A binder for this site on a bacterial SCP2 domain-containing protein has to cover a mixed surface, where leucines, a tryptophan and a cysteine lie among acidic and other polar side chains. Covering the nonpolar groups releases water, but any polar group buried along the way needs a new partner. All structures and binding changes described here are a model's predictions, and none has been observed experimentally.

Target sequence: MSTFPSLDYVQALRAHCNSLEPFNKATEWADVNLVLTFGEKRFWLKVYRGQIIDVMEYLPMSNAFGYRVVVSGQEDAWRDLMSGTKSWALLSTGRITIDGDLLEANRIHEALCLLVESLADVPEEK

Starting binder, 65 residues: DEREIRKRILRAAFRIANRFLYIIFRLYERARDEGGDDEDVERLRELFKAFFRIKFILYFLLKDN

In silico complex, binder last:
């Protein structure tokens, strides 16, 4: 199990996303790297052909691998999501943001939606 | 029946947002690649982001009923 925010939590999030048929379909032809930011903690995720196939903590040296999309929010925004606050409310108020390469973000729009929603389904371990 | 009408309106809004995203991206791409004014390129980028955020919100509104 996992403590938010940690690499172990992001691995659990990866496993959850990979178990969703809509996520598999939305990323079927994807070859894209993204950064998921929980306040000061950053995580790099590689999405390839239907799966999140790798995750790691994003460090200055990890920037050499590149990424196209950033999903960002402060820790409290993500914890509110995990506690039942609606994802669209967090997006409309700017508490969670998606930026980067706009074409790539739009191409994987449904996958980004499912990723954000999956935090509500991957509970923090006590 | 109001729920069905609401869903139809949201689906139409989603399709319209997608059409605008396509148009805005093409204008942005042209301005960026053909040496357009930096301010105009940034305005088009911000417009794309606004419609992308709307599309994201509409997706969740349709999903949540």
């Amino acid at each position: 199990m996992s403590t938010f925010p940690s690499l172990d939590y992001v691995q659990a999030l990866r496993a959850h996303c990979n178990s969703l048929e809509p996520f598999n379909k939305a990323t079927e032809w994807a070859d894209v790297n993204l950064v998921l930011t929980f306040g000061e903690k950053r995580f790099w995720l590689k999405v390839y052909r239907g799966q999140i196939i790798d995750v790691m903590e994003y460090l200055p040296m990890s920037n050499a691998f590149g990424y196209r999309v950033v999903v960002s929010g402060q820790e409290d925004a993500w914890r509110d999501l995990m506690s039942g606050t609606k994802s669209w409310a967090l997006l409309s108020t700017g508490r969670i943001t998606i930026d980067g390469d706009l074409l790539e973000a739009n191409r994987i729009h449904e996958a980004l939606c499912l990723l954000v929603e999956s935090l509500a389904d991957v509970p923090e371990e006590k | 029946d109001e729920r069905e009408i609401r869903k139809r309106i949201l689906r139409a809004a989603f399709r319209i947002a997608n059409r605008f995203l396509y148009i805005i991206f093409r204008l942005y791409e042209r301005a960026r690649d053909e040496g357009g004014d930096d301010e105009d390129v940034e305005r088009l980028r911000e417009l794309f982001k606004a419609f992308f955020r709307i599309k994201f919100i509409l997706y969740f509104l349709l999903k949540d009923n």

The binder meets the target mainly through its second helix, which runs from the target's D99 and L102, past N106 and H109, to W88, C113 and E117. Every edit is to the binder, and each mutant is made from the running best and compared with it.

D64Q is predicted to be tolerated, with essentially no change. Near the end of the second helix, D64 only grazes target K86 and W88, and glutamine still grazes K86. The charge seems to matter little at such a loose contact. The starting design remains the running best.

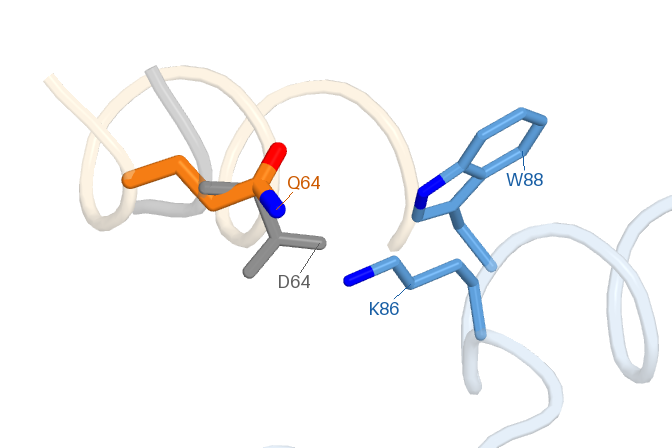
D64Q beside target K86 and W88, with the old side chain in gray, the new one in orange and target residues in blue. The close-ups each come from a single predicted structure, whose polar contacts are dashed; some don't hold up in repeat predictions, and the text doesn't count them.

R45Q with R53L, both in the second helix, is also predicted to be tolerated. Glutamine gives up R45's salt bridge to target D99 and its hydrogen bond to the G100 backbone, and only brushes L102. L53 keeps target L91 and adds S92. Either the polar links are worth little or the leucine offsets their loss. Neither edit is kept.

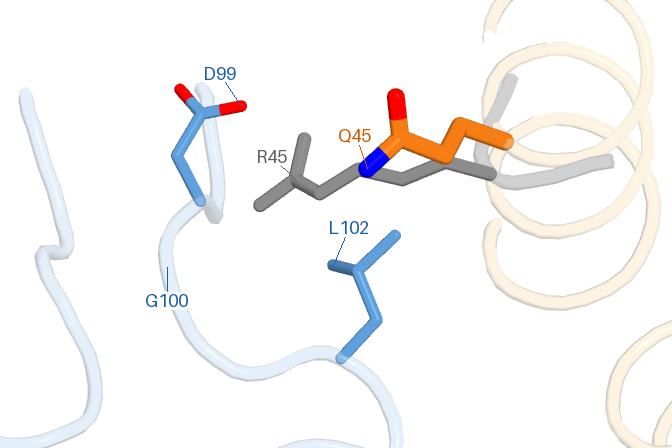
R45Q with target D99, G100 and L102.

Y59N is predicted to be damaging. Late in the second helix, Y59 lies across target H109, E110 and C113. The mutant cannot be placed reliably, so its contacts are unknown, but a short amide probably cannot cover what the ring did. Tyrosine stays.

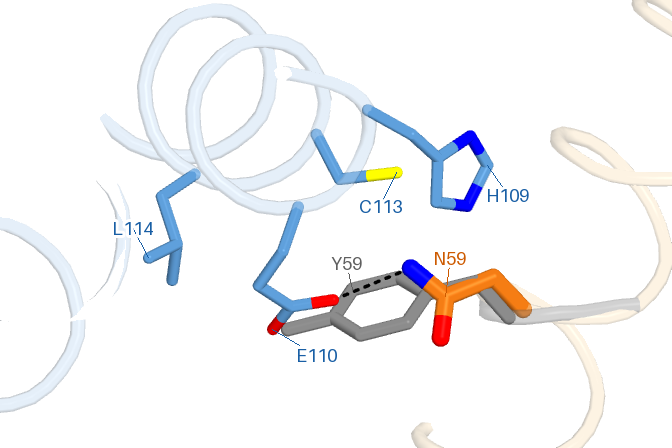
Y59N with target H109, E110, C113 and L114.

For F48L, K55L and F56Y together, the predicted effect is damaging. All sit on the second helix's binding face: F48 rests on target L102 and N106, K55 hydrogen-bonds to N106, and F56 fills a nonpolar patch of L91, I98, L112, C113 and V116. With no trustworthy bound structure, the blame cannot be divided, and all are dropped.

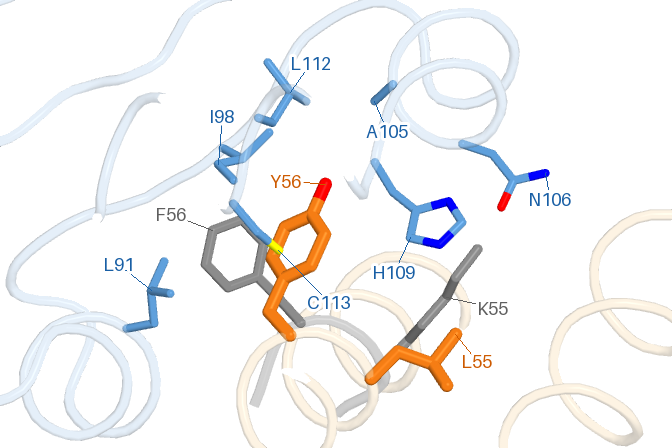
F56Y and K55L with target L91, I98, N106, H109 and L112.

The pair F52N and F56H is predicted to be damaging and is discarded. F52, a turn before F56, touches target I98, A105, N106 and H109. The mutant's placement is uncertain. Making both central rings smaller and more polar plausibly leaves too little nonpolar surface against the target.

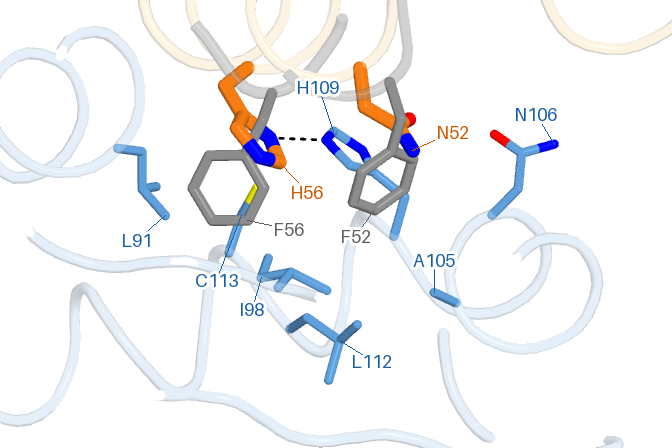
F56H and F52N with target L91, I98, A105, H109 and L112.

A17V with K63R is predicted to be advantageous and becomes the running best. Position 17, in the first helix, has no lasting target contact as either residue. K63 only skims target L114 and E117, whereas arginine's longer, forked side chain forms a salt bridge with E117. That is the visible explanation, although an indirect contribution from valine cannot be excluded.

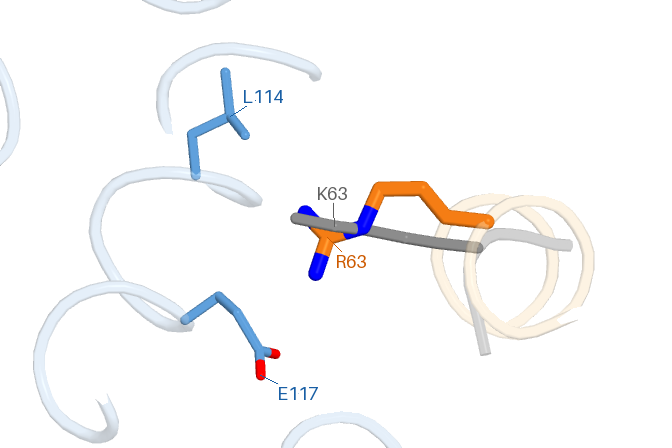
K63R with target L114 and E117.

On its own, F60L is predicted to be damaging. Leucine touches the same target residues as the ring: S87, W88, C113 and E117. Nearby, binder I57 trades target W88 for L91, and R53 shifts from L91 to the S92 backbone. These rearrangements do not clearly explain the loss. F60 is retained.

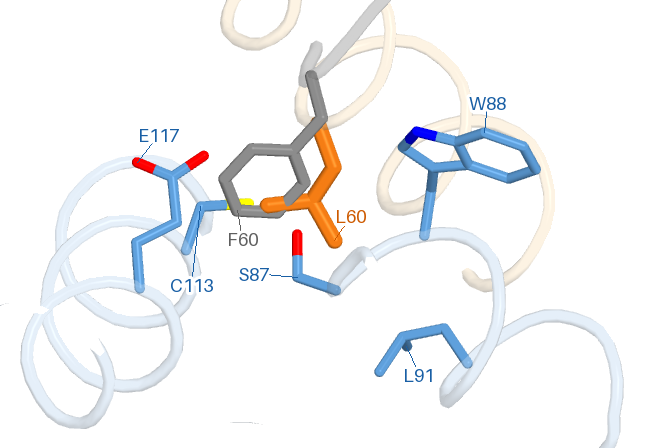
F60L with target S87, W88, L91, C113 and E117.

Combining F48M with K55Y is predicted to be severely damaging, and neither is kept. The edits remove the ring on target L102 and the lysine that bonds to N106 beside H109. No dependable bound arrangement emerges. Both mutants that replace K55 have fared poorly, but both also alter position 48, so the lysine's importance is only suggested.

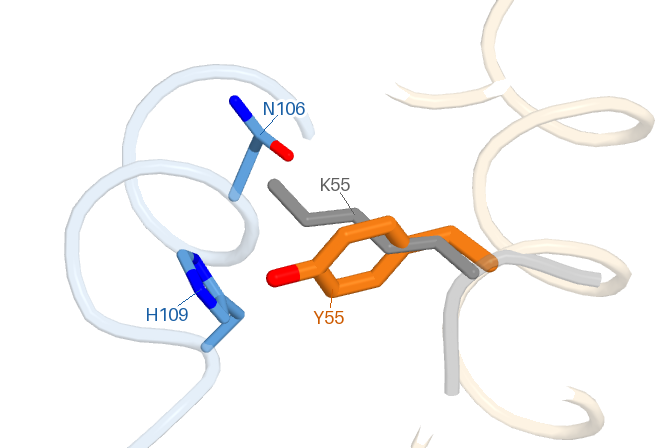
K55Y with target N106 and H109.

F52L is predicted to be advantageous. Leucine leaves target I98, A105 and H109, keeps N106 and picks up L102. Farther along, binder I57 moves from W88 to L91, and F60 gains L91 and V116. A smaller, still nonpolar side chain may let the helix settle more snugly. This mutant is the new running best.

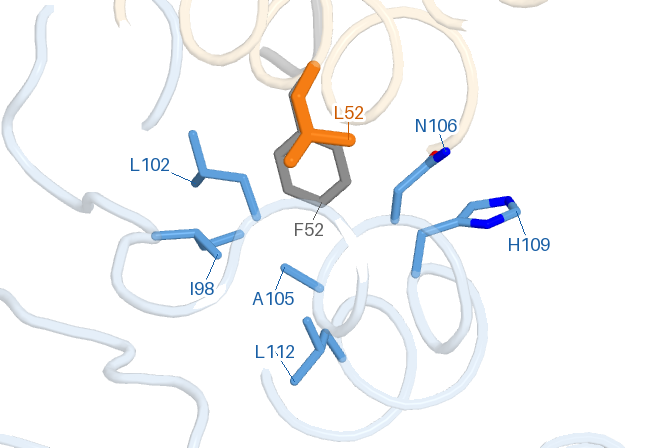
F52L with target I98, L102, A105, N106 and H109.

Tried alone, F56Y is predicted to be severely damaging. F56 now contacts target I98, H109, L112 and C113. Tyrosine gains L91 but loses L112, and binder I57 slips off L91. The likely problem is an extra hydroxyl on an already large ring, pushed into nonpolar surroundings with no hydrogen-bond partner evident. The edit is rejected.

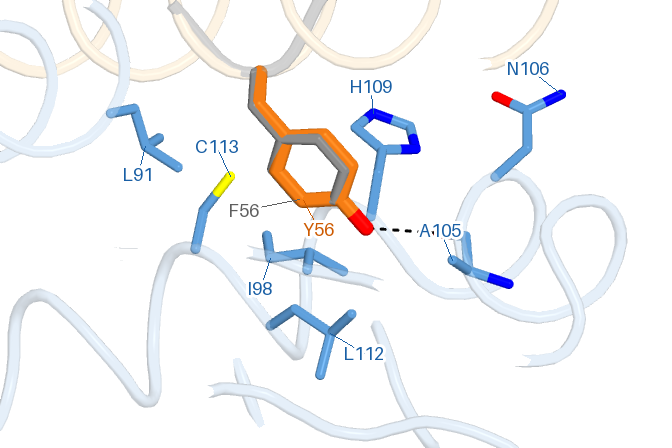
F56Y with target L91, I98, H109, L112 and C113.

F14Q with F48L is predicted to be tolerated, leaving the running best in place. In the first helix, glutamine loses F14's contact with target H109. L48 keeps L102 but releases L103 and N106, while binder F25 gains L102 and N106, perhaps compensating. Leucine at 48 therefore looks a less likely culprit in the earlier triple mutant.

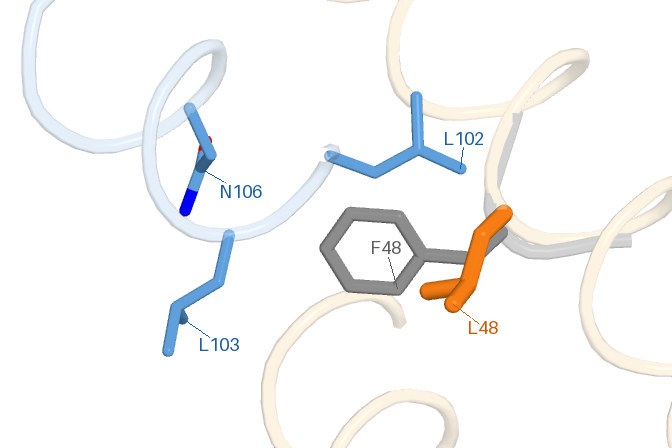
F48L with target L102, L103 and N106.

The prediction for L61S is damaging, so leucine stays. Near the far end of the second helix, L61 leans on target W88, which serine hardly reaches. The broad indole ring appears to need a nonpolar partner here, even at the edge of the site.

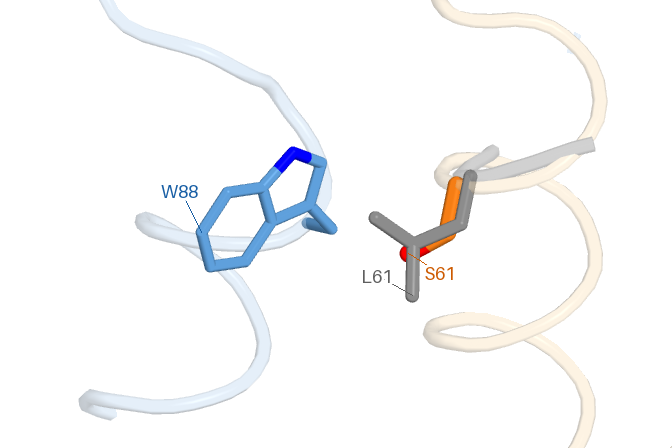
L61S with target W88.

F48Y is predicted to be advantageous and is carried forward. The ring stays on target L102 and L103, and the mutant gains a hydrogen bond from position 48 to N106. The same added hydroxyl that was costly at 56 probably helps here because a polar partner lies within reach.

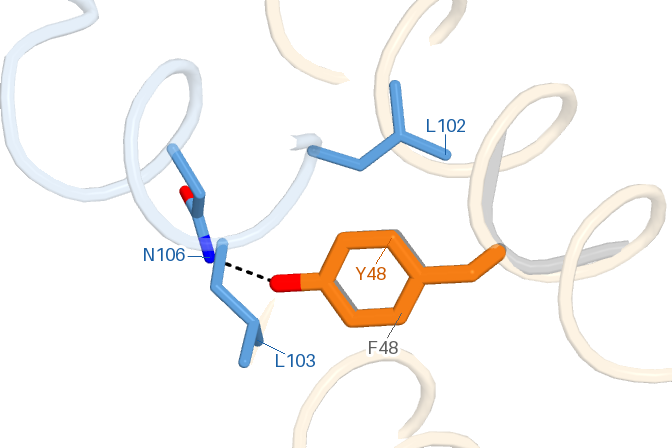
F48Y with target L102, L103 and N106.

L52Y is predicted to be severely damaging. Leucine sits against target L102 and N106, and the tyrosine mutant gives no credible bound structure. Since leucine also outperforms phenylalanine, the space probably suits a compact nonpolar group better than a ring. L52 stays.

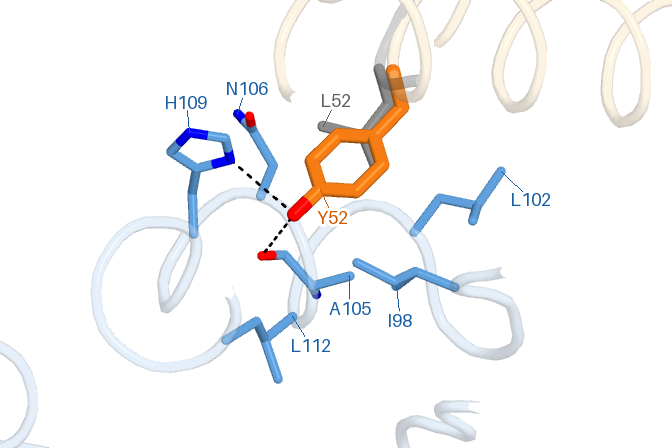
L52Y with target L102, A105, N106 and H109.

Together, F25D and F56T are predicted to be advantageous and become the running best. In the first helix, aspartate touches target L103 as phenylalanine did. T56 leaves I98 and L112, keeps C113, reaches W88 and L91, and hydrogen-bonds to H109. Position 56 can evidently do without a ring, and a small polar group may be acceptable when it finds a partner. Neither edit is tested alone, so they share the credit.

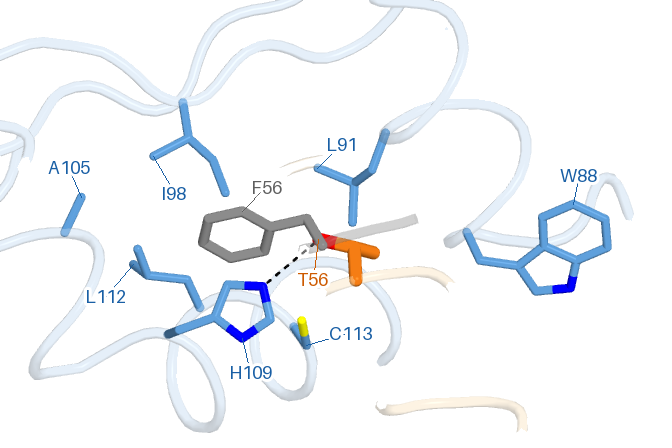
F56T with target W88, L91, I98, H109, L112 and C113.

The combination of R45L, Y48D and K49R is predicted to be severely damaging and is not kept. L45 loses the links to target D99 and G100, while R49 preserves lysine's salt bridge to D99. D48 still touches L102 but no longer bonds to N106, although binder D25 now does. Because losing R45 was tolerated earlier, suspicion falls on placing a carboxylate against L102, though this remains an inference.

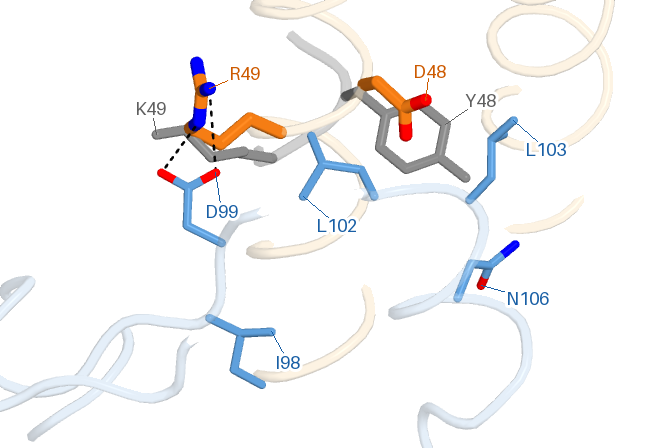
K49R and Y48D with target D99, L102, L103 and N106.

T56M, Y59F and F60L are jointly predicted to be advantageous, and all are carried forward. Methionine gives up the hydrogen bond to target H109 but reaches back to I98 and L112, as suits a flexible nonpolar chain. F59 loses tyrosine's hydrogen bond to E110 yet still covers E110 and C113. L60 keeps W88, C113 and E117 and adds S87. F60L was damaging alone, so either its new neighbours suit it better or the other edits outweigh its cost.

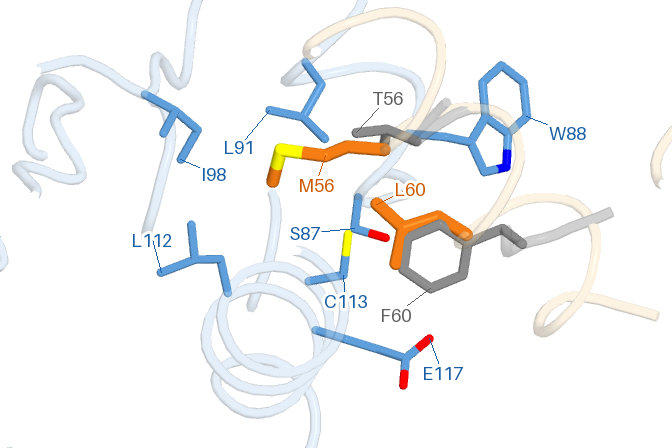
T56M and F60L with target S87, W88, L91, I98, L112, C113 and E117.

I57T is predicted to be tolerated, with no clear gain, and is not adopted. In the second helix, threonine keeps isoleucine's contact with target S92 but loses L91. Binder L60 picks up L91, which may make up the difference.

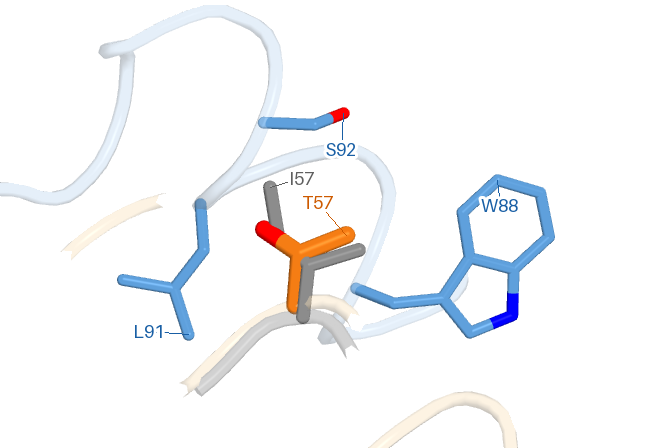
I57T with target W88, L91 and S92.

The best design overall is the mutant that introduced T56M, Y59F and F60L. Relative to the start it carries A17V, F25D, F48Y, F52L, F56M, Y59F, F60L and K63R. Its predicted binding is far better, and its interface is modelled with confidence.

Final binder: DEREIRKRILRAAFRIVNRFLYIIDRLYERARDEGGDDEDVERLRELYKAFLRIKMILFLLLRDN

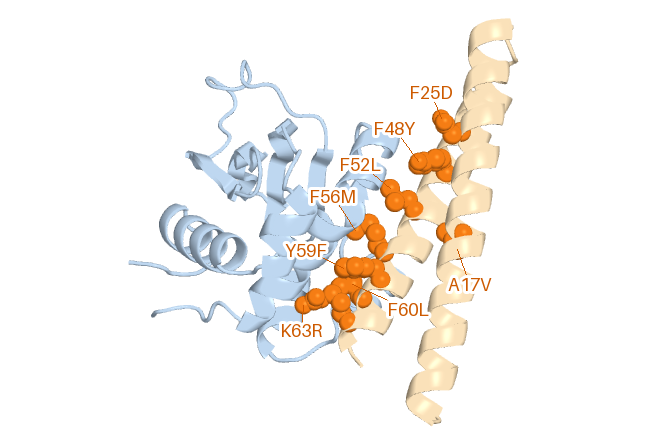
The whole final complex, with the target in pale blue, the binder in pale orange and side chains that differ from the start as orange spheres.

The predictions favor a helix with a nonpolar middle and polar groups placed where the target can answer them. The best-supported choices are tyrosine at binder 48, covering target L102 and L103 while bonding to N106, and a compact leucine at 52. Position 56 faces target L91, I98, L112 and C113, and holds methionine in the best design, though threonine with a hydrogen-bond partner also appears workable. The predictions further favor a ring at 59 over target E110 and C113, and nonpolar side chains at 60 and 61 against W88, with leucine at 60 supported only in combination.

Around this core, the favored design keeps binder K55 bonded to target N106, R45 and K49 paired with D99, and R63 paired with E117, although none of these is tested alone. Binder positions 14, 45, 53, 57 and 64 appear more forgiving. The predictions argue against tyrosine at 52 or 56, asparagine at 59, serine at 61 and, less certainly, an acid at 48 or the loss of K55.